# A 63-residue minibinder against an AMP-binding enzyme C-terminal domain

Target, a bacterial AMP-binding enzyme C-terminal domain-containing protein: MGDVAYRDPEGFYYICDRSVDMVISGGVNIYPAEIEAVLHEHPAVADAAVVGVPDDEWGESVKAVIQLRTGAMATSEELIQFCADRLAGYKKPRSIDFVEELPRDAAGKLLKRAIREPYWAGAGRLI

Starting binder: PSLFERIFRELFIEFGFNLKNYDFFYPTFKRYYDDYAGIDDEEELRRWLRSIFKFWKAVLENQ

This is the structural model for those sequences.
Amino acid sequence: MGDVAYRDPEGFYYICDRSVDMVISGGVNIYPAEIEAVLHEHPAVADAAVVGVPDDEWGESVKAVIQLRTGAMATSEELIQFCADRLAGYKKPRSIDFVEELPRDAAGKLLKRAIREPYWAGAGRLI
Amino acid sequence: PSLFERIFRELFIEFGFNLKNYDFFYPTFKRYYDDYAGIDDEEELRRWLRSIFKFWKAVLENQ
């Protein structure tokens, strides 16, 4: 999770609490890395990315995007419960998407902006 | 055109994204490319762009 710095007109620096990775759901700050760490403990999970997505009720809600291990099976309900057993209830994902592969750079870092943006790009019918 | 622009155009067409959306897709993916920094191998660039296009296509088709 990264910090954001802001410089006011007088030249003083401020460290903001929010990073581009933070999810705000129902006015509560949720940090994807905590949830991703829990999901990586699940035996069926090969890779996981947690992002905020648009939600009519919550403003944004927590979504986990999961790559399952080859030959492994897990349902959305199972993975959500796995998180609920290990995290405060408001931090659990509200939805799961399963994908074949998550985009990463050569260093192995998740391309979080590229994962998040298509969920927010629905206006305009891009395809 | 740059290596990125050429490969991007090829893959944009290959994945069947609507041409009307090119002006949104190109600057968006150019930004991803610029932030990634250091892809100068054509095959690596193709693999990298395919992974992102594949992901975007899957998400947008399921909305």

The site ran from the target's strand residues V65 and V99, through the E100–A106 loop and R113–Y119 helix, to L126 and I127 at its C-terminus. The binder's helix 2 lay along A106, R113, E117 and L126, while its helix 3 set F55, W56, V59 and L60 around the target's P118. In the contacts below, residues numbered up to 63 are the binder's and higher ones the target's.

All structures and outcomes here are a model's predictions, unverified by experiment. Each design was made from the incumbent, the best design so far, and compared with it.

## Helices 2 and 3 at the target's C-terminal end

The first design tried D35S with W56Y, and predicted binding dropped sharply. Serine gave up the salt bridge from D35 to the target's R113, and the neighbouring R31–E117 bridge went too. Tyrosine still lay against E117 and P118, adding A114 and L126, but lacked tryptophan's hydrogen bond to the A114 backbone. Either edit could have been responsible.

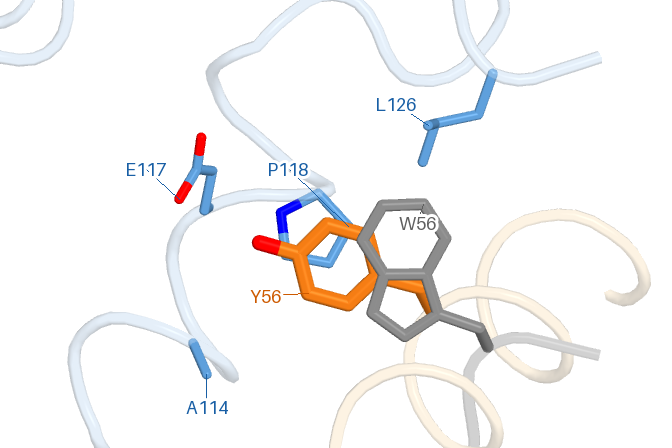
W56Y beside the target's A114, E117, P118 and L126, with the old side chain gray, the new one orange and target residues blue. These views use one predicted model apiece and draw its polar contacts as dashes; some don't hold up in repeat predictions, and the text doesn't count them.

The effect of N18L, V59D and L60W on modelled binding was a large reduction. V59 had rested on the target's P118 and Y119, L60 on P118 and I127, and N18 had only grazed L126. The model could not place this variant reliably, so there were no new contacts to read, though a carboxylate on that nonpolar surface was a plausible liability.

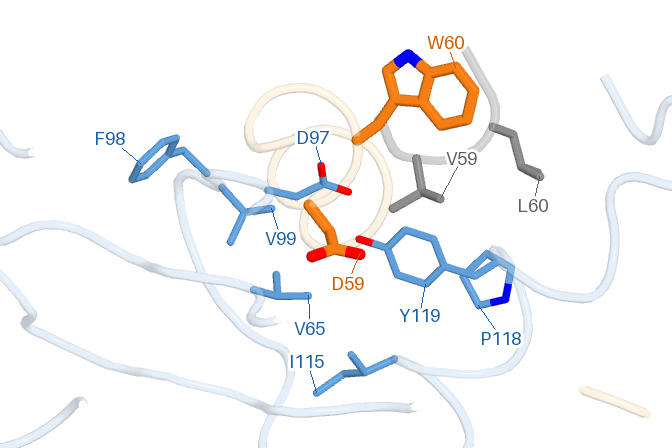
L60W and V59D, laid onto the earlier design's pose, near the target's V99, I115, P118 and Y119.

According to the model, W56Y, V59T and E61R together greatly decreased binding. Again no trustworthy pose emerged. E61 had been marginal, just brushing the target's I127, so I would sooner suspect the loss of the indole at 56 or the hydroxyl introduced at 59, beside P118 and Y119.

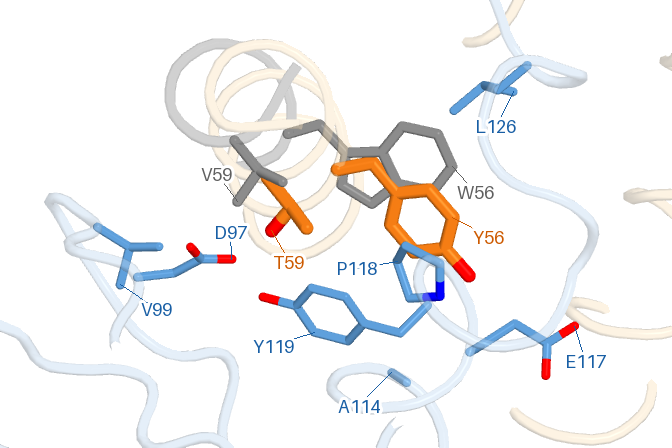
W56Y and V59T with the target's A114, E117, P118 and Y119.

Within the binder, N21M, F25H and D35Y strongly decreased predicted affinity. Methionine lay on the target's R125 and could not replace the N21 hydrogen bond to the L126 backbone. Histidine kept L126 and bonded to the A123 backbone, while Y35 found no steady partner. F12, F17 and N18 picked up contacts with the target's tail, but both helix 2 salt bridges disappeared, as did the F24–L126 and F55–P118 contacts.

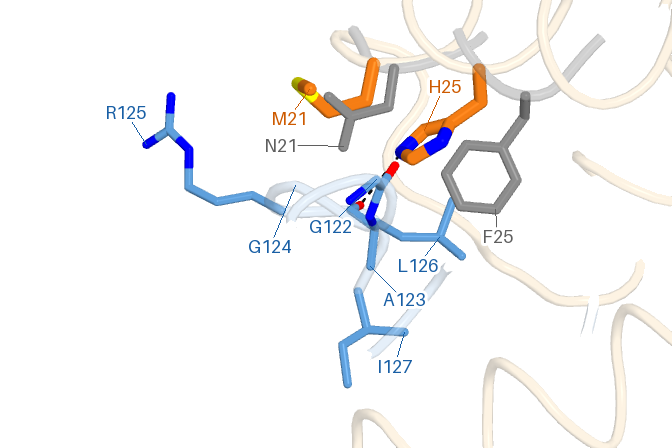
N21M and F25H along the target's A123, R125, L126 and I127.

## Helix 3 at the nonpolar patch, and the rings of helix 2

With F55M alone, binding held about steady, per the model. Methionine kept phenylalanine's contacts with the target's V65, V99, P103 and I115, missing only P118. L60 also left P118, while S51 and I52 settled onto P103 and A114. A flexible hydrophobe could apparently stand in for the ring here, but the starting design remained the incumbent.

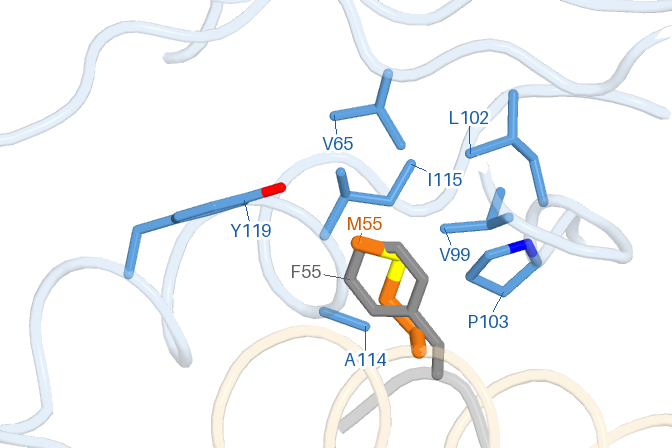
F55M among the target's V65, V99, P103 and I115.

The effect of S51T with A58M on predicted binding was an improvement. Serine had hardly reached the target's P103; threonine, with its extra methyl, packed against both P103 and E101. M58 brushed D97, F98 and V99, where alanine had made no steady contact. I52 gained P103 and F55 gained Y119, although L60 lost P118. A closer fit along helix 3 probably helped, and both edits were carried forward in the new incumbent.

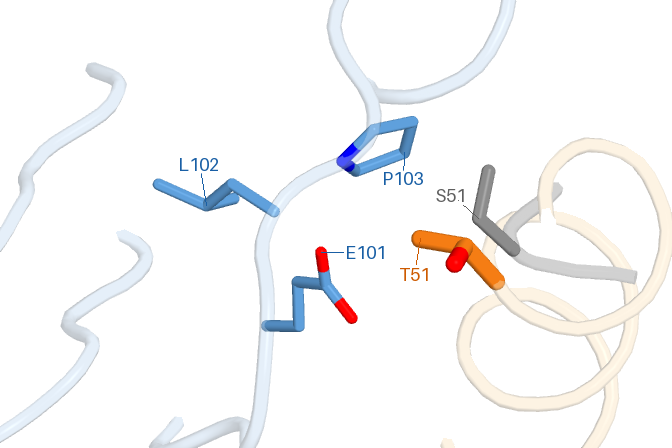
S51T next to the target's E101, L102 and P103.

According to the model, Y32Q greatly decreased binding. Tyrosine had lain across the target's R113, A114 and E117 and hydrogen-bonded to E117; with glutamine, the binder could no longer be placed with confidence. Glutamine can make hydrogen bonds but has no broad, flat face, which suggested that the ring mattered.

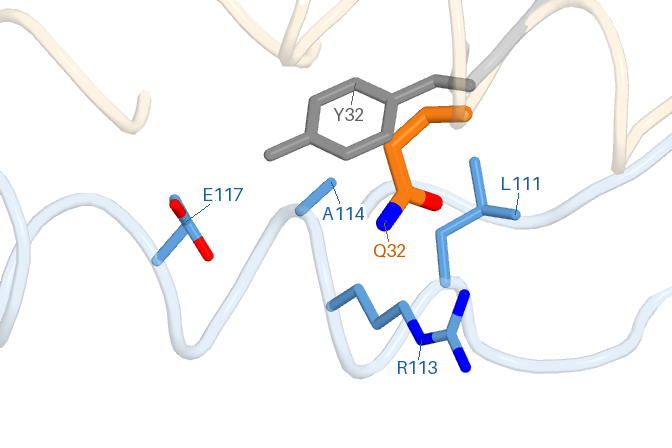
Y32Q facing the target's L111, R113, A114 and E117.

Combining Y32W, T51M and F55Y cut predicted affinity steeply. Tryptophan covered the same target residues as Y32 without bonding to E117, and the R31–E117 bridge was lost. M51 kept P103 but not E101. Y55 bonded to the I115 backbone and touched P103, but gave up V65, P118 and Y119. Its hydroxyl may have suited the nonpolar patch poorly, though the other edits also shed contacts.

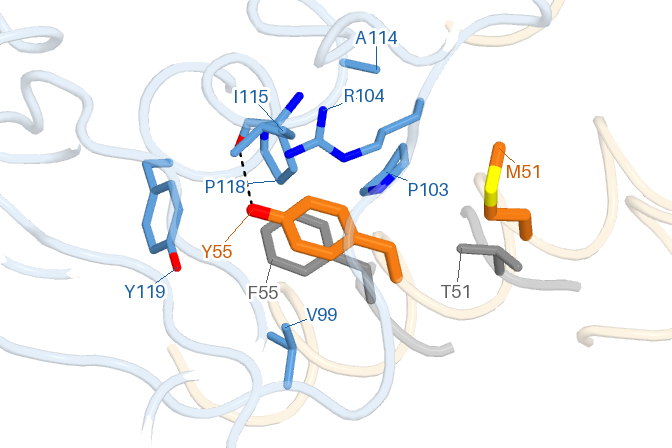
F55Y and T51M near the target's V99, P103, I115 and P118.

Next came R47G, F55M and V59F, and modelled binding fell a long way. Position 47 had no steady contact before or after, but glycine tends to destabilize a helix. M55 now held only the target's V99 and I115. F59 met the same P118 and Y119 as valine, while W56 lost its bond to A114 and L60 left I127, perhaps displaced by the larger ring. F55M had been tolerated in the starting design, which cast some suspicion on its companions.

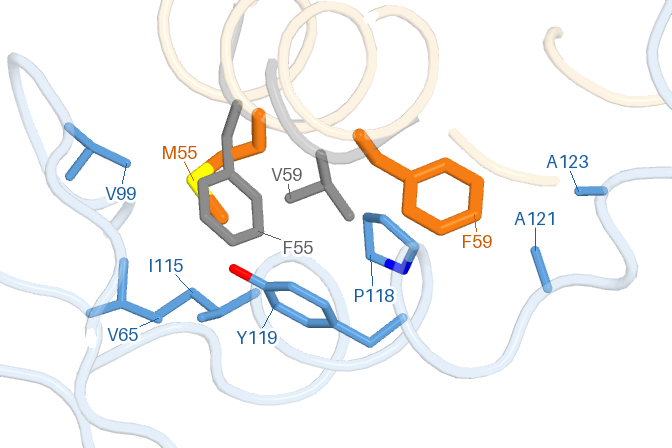
F55M and V59F against the target's V99, I115, P118 and Y119.

The effect of F24Y on computed binding was roughly neutral, and the incumbent stayed. Both rings rested on the target's L126, and the added hydroxyl found no partner.

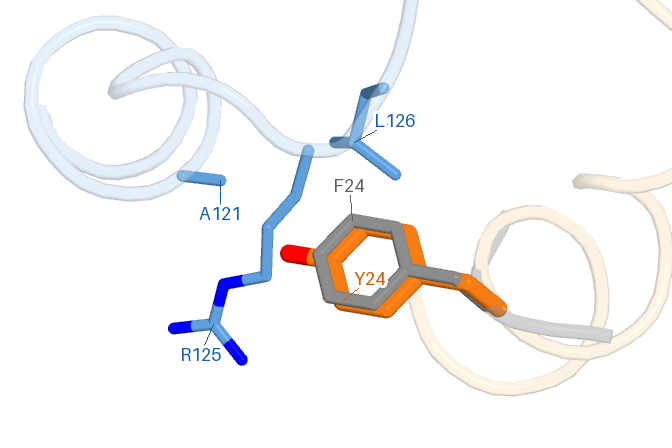
F24Y beside the target's A121, R125 and L126.

According to the model, F55H decreased binding. Histidine kept the target's I115 and Y119 and bonded to the I115 backbone, but no longer reached V65, V99 or P118. As methionine had been acceptable earlier, the position seemed to need nonpolar bulk more than a ring or a hydrogen bond.

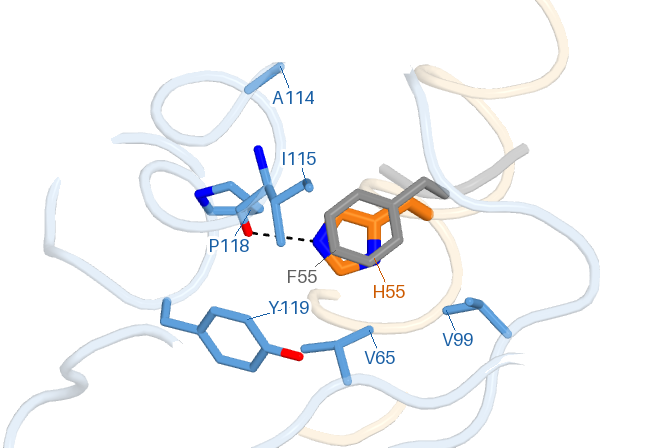
F55H with the target's V65, V99, I115, P118 and Y119.

Together, Y32F and Q63K lowered the binder's predicted affinity. Phenylalanine stayed on the target's R113 and A114 but lost E117 altogether. Lysine stayed on A123 without glutamine's hydrogen bond to the P118 backbone. Y36 gained a bond to the A106 backbone, evidently too little to compensate, and the cost could not be assigned to either edit.

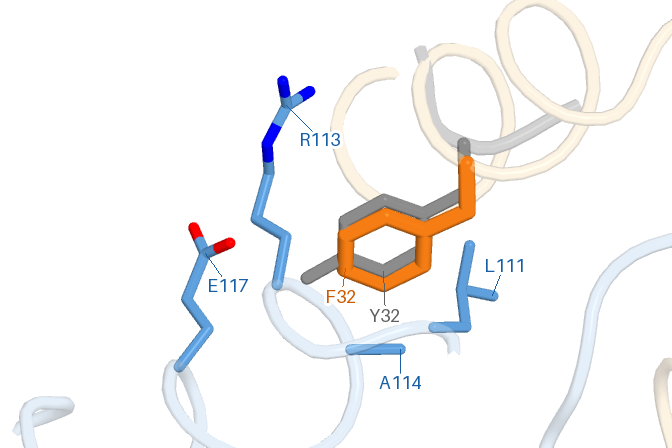
Y32F over the target's R113, A114 and E117.

## Helix 2 and the loop that follows it

The next design tried L19E, F24Y and D35E, and predicted binding rose. In the incumbent, D35 no longer had a steady partner; glutamate, one methylene longer, restored the salt bridge to the target's R113. Y24 sat on L126 as F24 had, and position 19 made no steady contact either way. Since F24Y alone had been neutral, the bridge was the likeliest explanation, though L19E could have contributed. All three edits passed into the new incumbent.

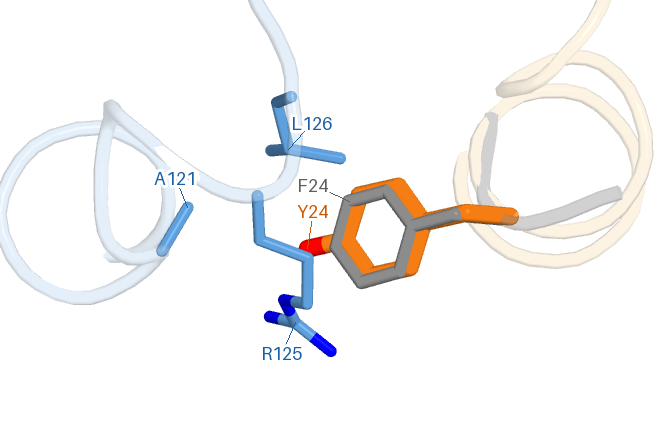
F24Y near the target's A121, R125 and L126.

The effect of N21F with V59L on modelled binding was a large reduction. Phenylalanine spread over the target's R125, L126 and I127 but sacrificed the hydrogen bond to the L126 backbone. Leucine kept valine's contacts with P118 and Y119; elsewhere M58 gained V99 and Y36 lost L111. The missing bond was a reasonable suspect, as was extra bulk at 59.

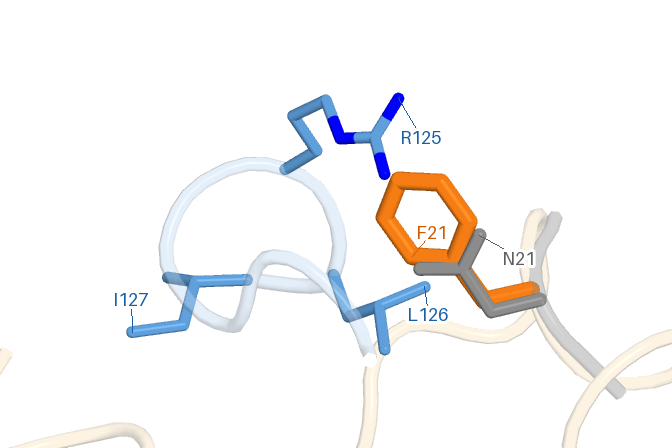
N21F against the target's R125, L126 and I127.

According to the model, D40L increased binding, and this design became the incumbent. Neither side chain at this loop position made steady contact with the target. Nearby, Y36 moved off L111 onto R104 and formed a backbone-to-backbone hydrogen bond with A106. The benefit was presumably indirect, perhaps through the way the loop positioned the end of helix 2.

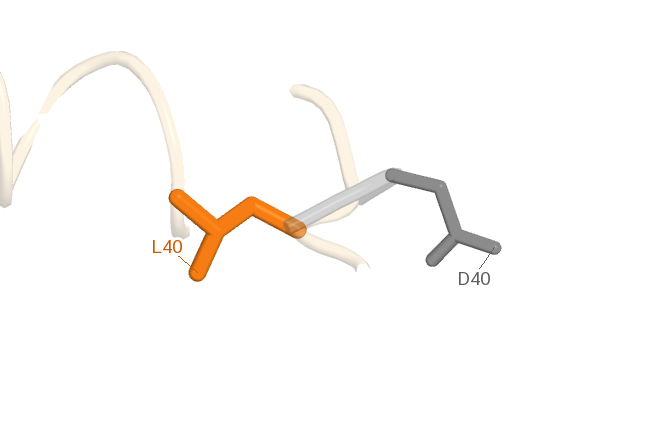
D40L, with the old binder laid onto the new pose and no target residue close enough to draw.

Introducing E35Q and E61D decreased predicted affinity. Glutamine, with glutamate's length but no charge, lost the bridge to the target's R113, and aspartate lost a faint contact with I127. The R31–E117 bridge also broke and Y36 slipped from R104 back to L111, although Y24 gained a hydrogen bond to E117. This was consistent with charge mattering at 35.

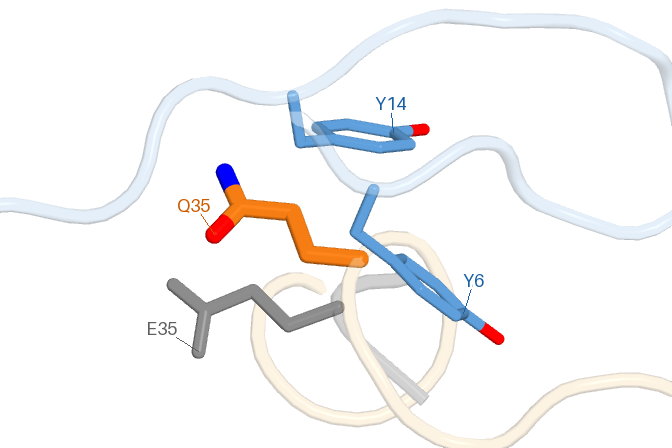
E35Q, with the old binder laid onto the new pose and the target's Y6 and Y14 drawn.

With N21Q and Y24R, binding dropped sharply, per the model. Glutamine kept the amide but barely reached the target's L126 and made no bond to its backbone, suggesting that asparagine's length was important. Arginine left L126 for A121, so both edits loosened the hold on the same leucine. The Y36–R104 and Q63–A123 contacts were lost as well.

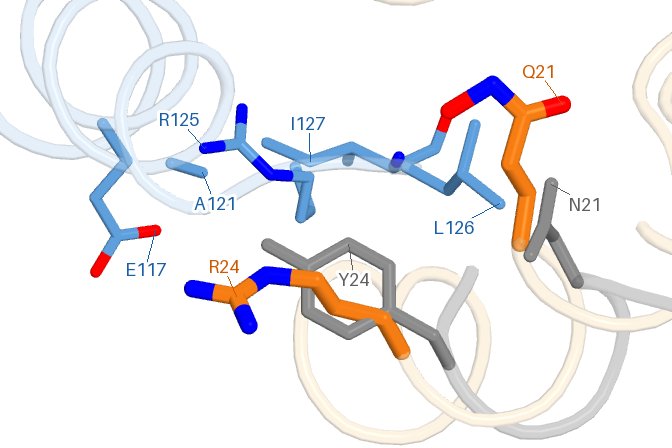
Y24R and N21Q near the target's A121, R125, L126 and I127.

The effect of Y24V, E35Y and R47Y on predicted binding was a large reduction. Valine still touched the target's L126, but the tyrosines removed the E35–R113 bridge and one that R47 had by now formed with E101. Y35 had no steady partner, and Y47 lay on A106. The whole pose shifted, losing the N21–L126 bond and R31–E117 bridge, perhaps because those charge pairs had helped fix its position.

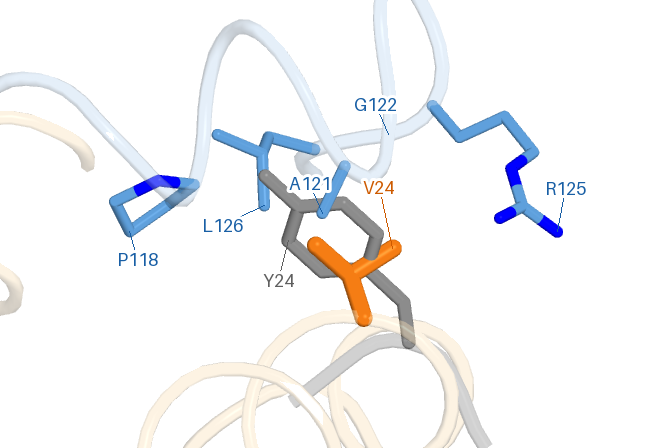
Y24V, with the old binder laid onto the new pose, near the target's P118, A121 and L126.

According to the model, N21I, E35D and Y36S greatly decreased binding. Isoleucine touched the target's L126 without bonding to it, and the shorter aspartate only grazed R113. Serine just skimmed D105, where tyrosine had covered R104 to A106 and made the backbone bond. F25 also left L126. With helix 2 loosened at both ends, a new Y24–E117 hydrogen bond apparently did little.

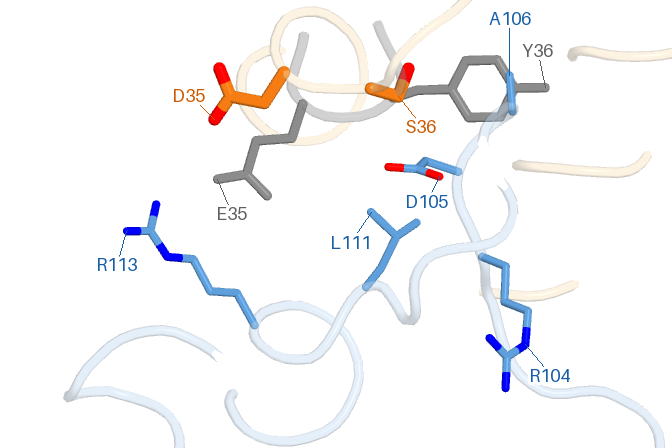
Y36S and E35D beside the target's R104, D105, A106 and R113.

## What the target wants

The best design was the one that introduced D40L, carrying L19E, F24Y, D35E, D40L, S51T and A58M in all. Its modelled interface was confident, and its predicted binding was far better than the starting design's.

Final binder: PSLFERIFRELFIEFGFNEKNYDYFYPTFKRYYDEYAGILDEEELRRWLRTIFKFWKMVLENQ

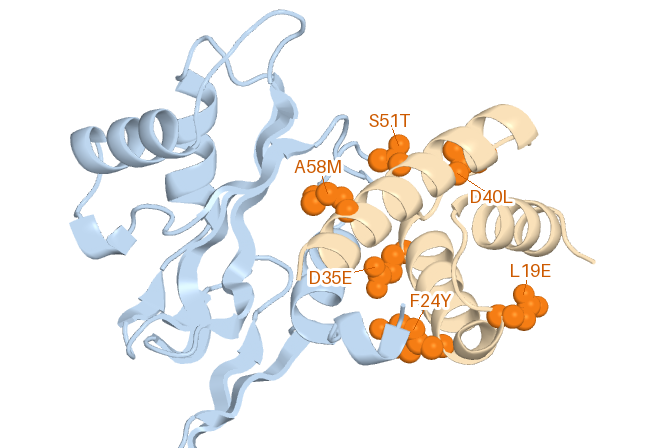
The final complex, with the target pale blue, the binder pale orange and side chains that differ from the start as orange spheres.

On binder helix 3, the predictions favor nonpolar bulk at 55, preferably phenylalanine, against the target's V65, V99, I115, P118 and Y119. They favor tryptophan at 56, bonded to the A114 backbone, with valine at 59 and leucine at 60 alongside. T51 and M58 helped as a pair beside the target's strand and loop, where R47 and K54 paired with E101 and E100.

On helix 2, they favor tyrosine at 32 for both its ring and its bond to the target's E117, glutamate at 35 to reach R113, and tyrosine at 36 over R104–A106. The target's L126 is best met by asparagine at 21, bonded to its backbone, with aromatic rings at 24 and 25. Leucine at loop position 40 is favored despite making no steady contact.

The predictions argue most directly against glutamine at 32 and histidine at 55, each tested alone. Replacing N21, W56 or V59, or removing the charge at 35, also consistently accompanied weaker predicted binding, but always alongside other edits, so those cautions are less certain.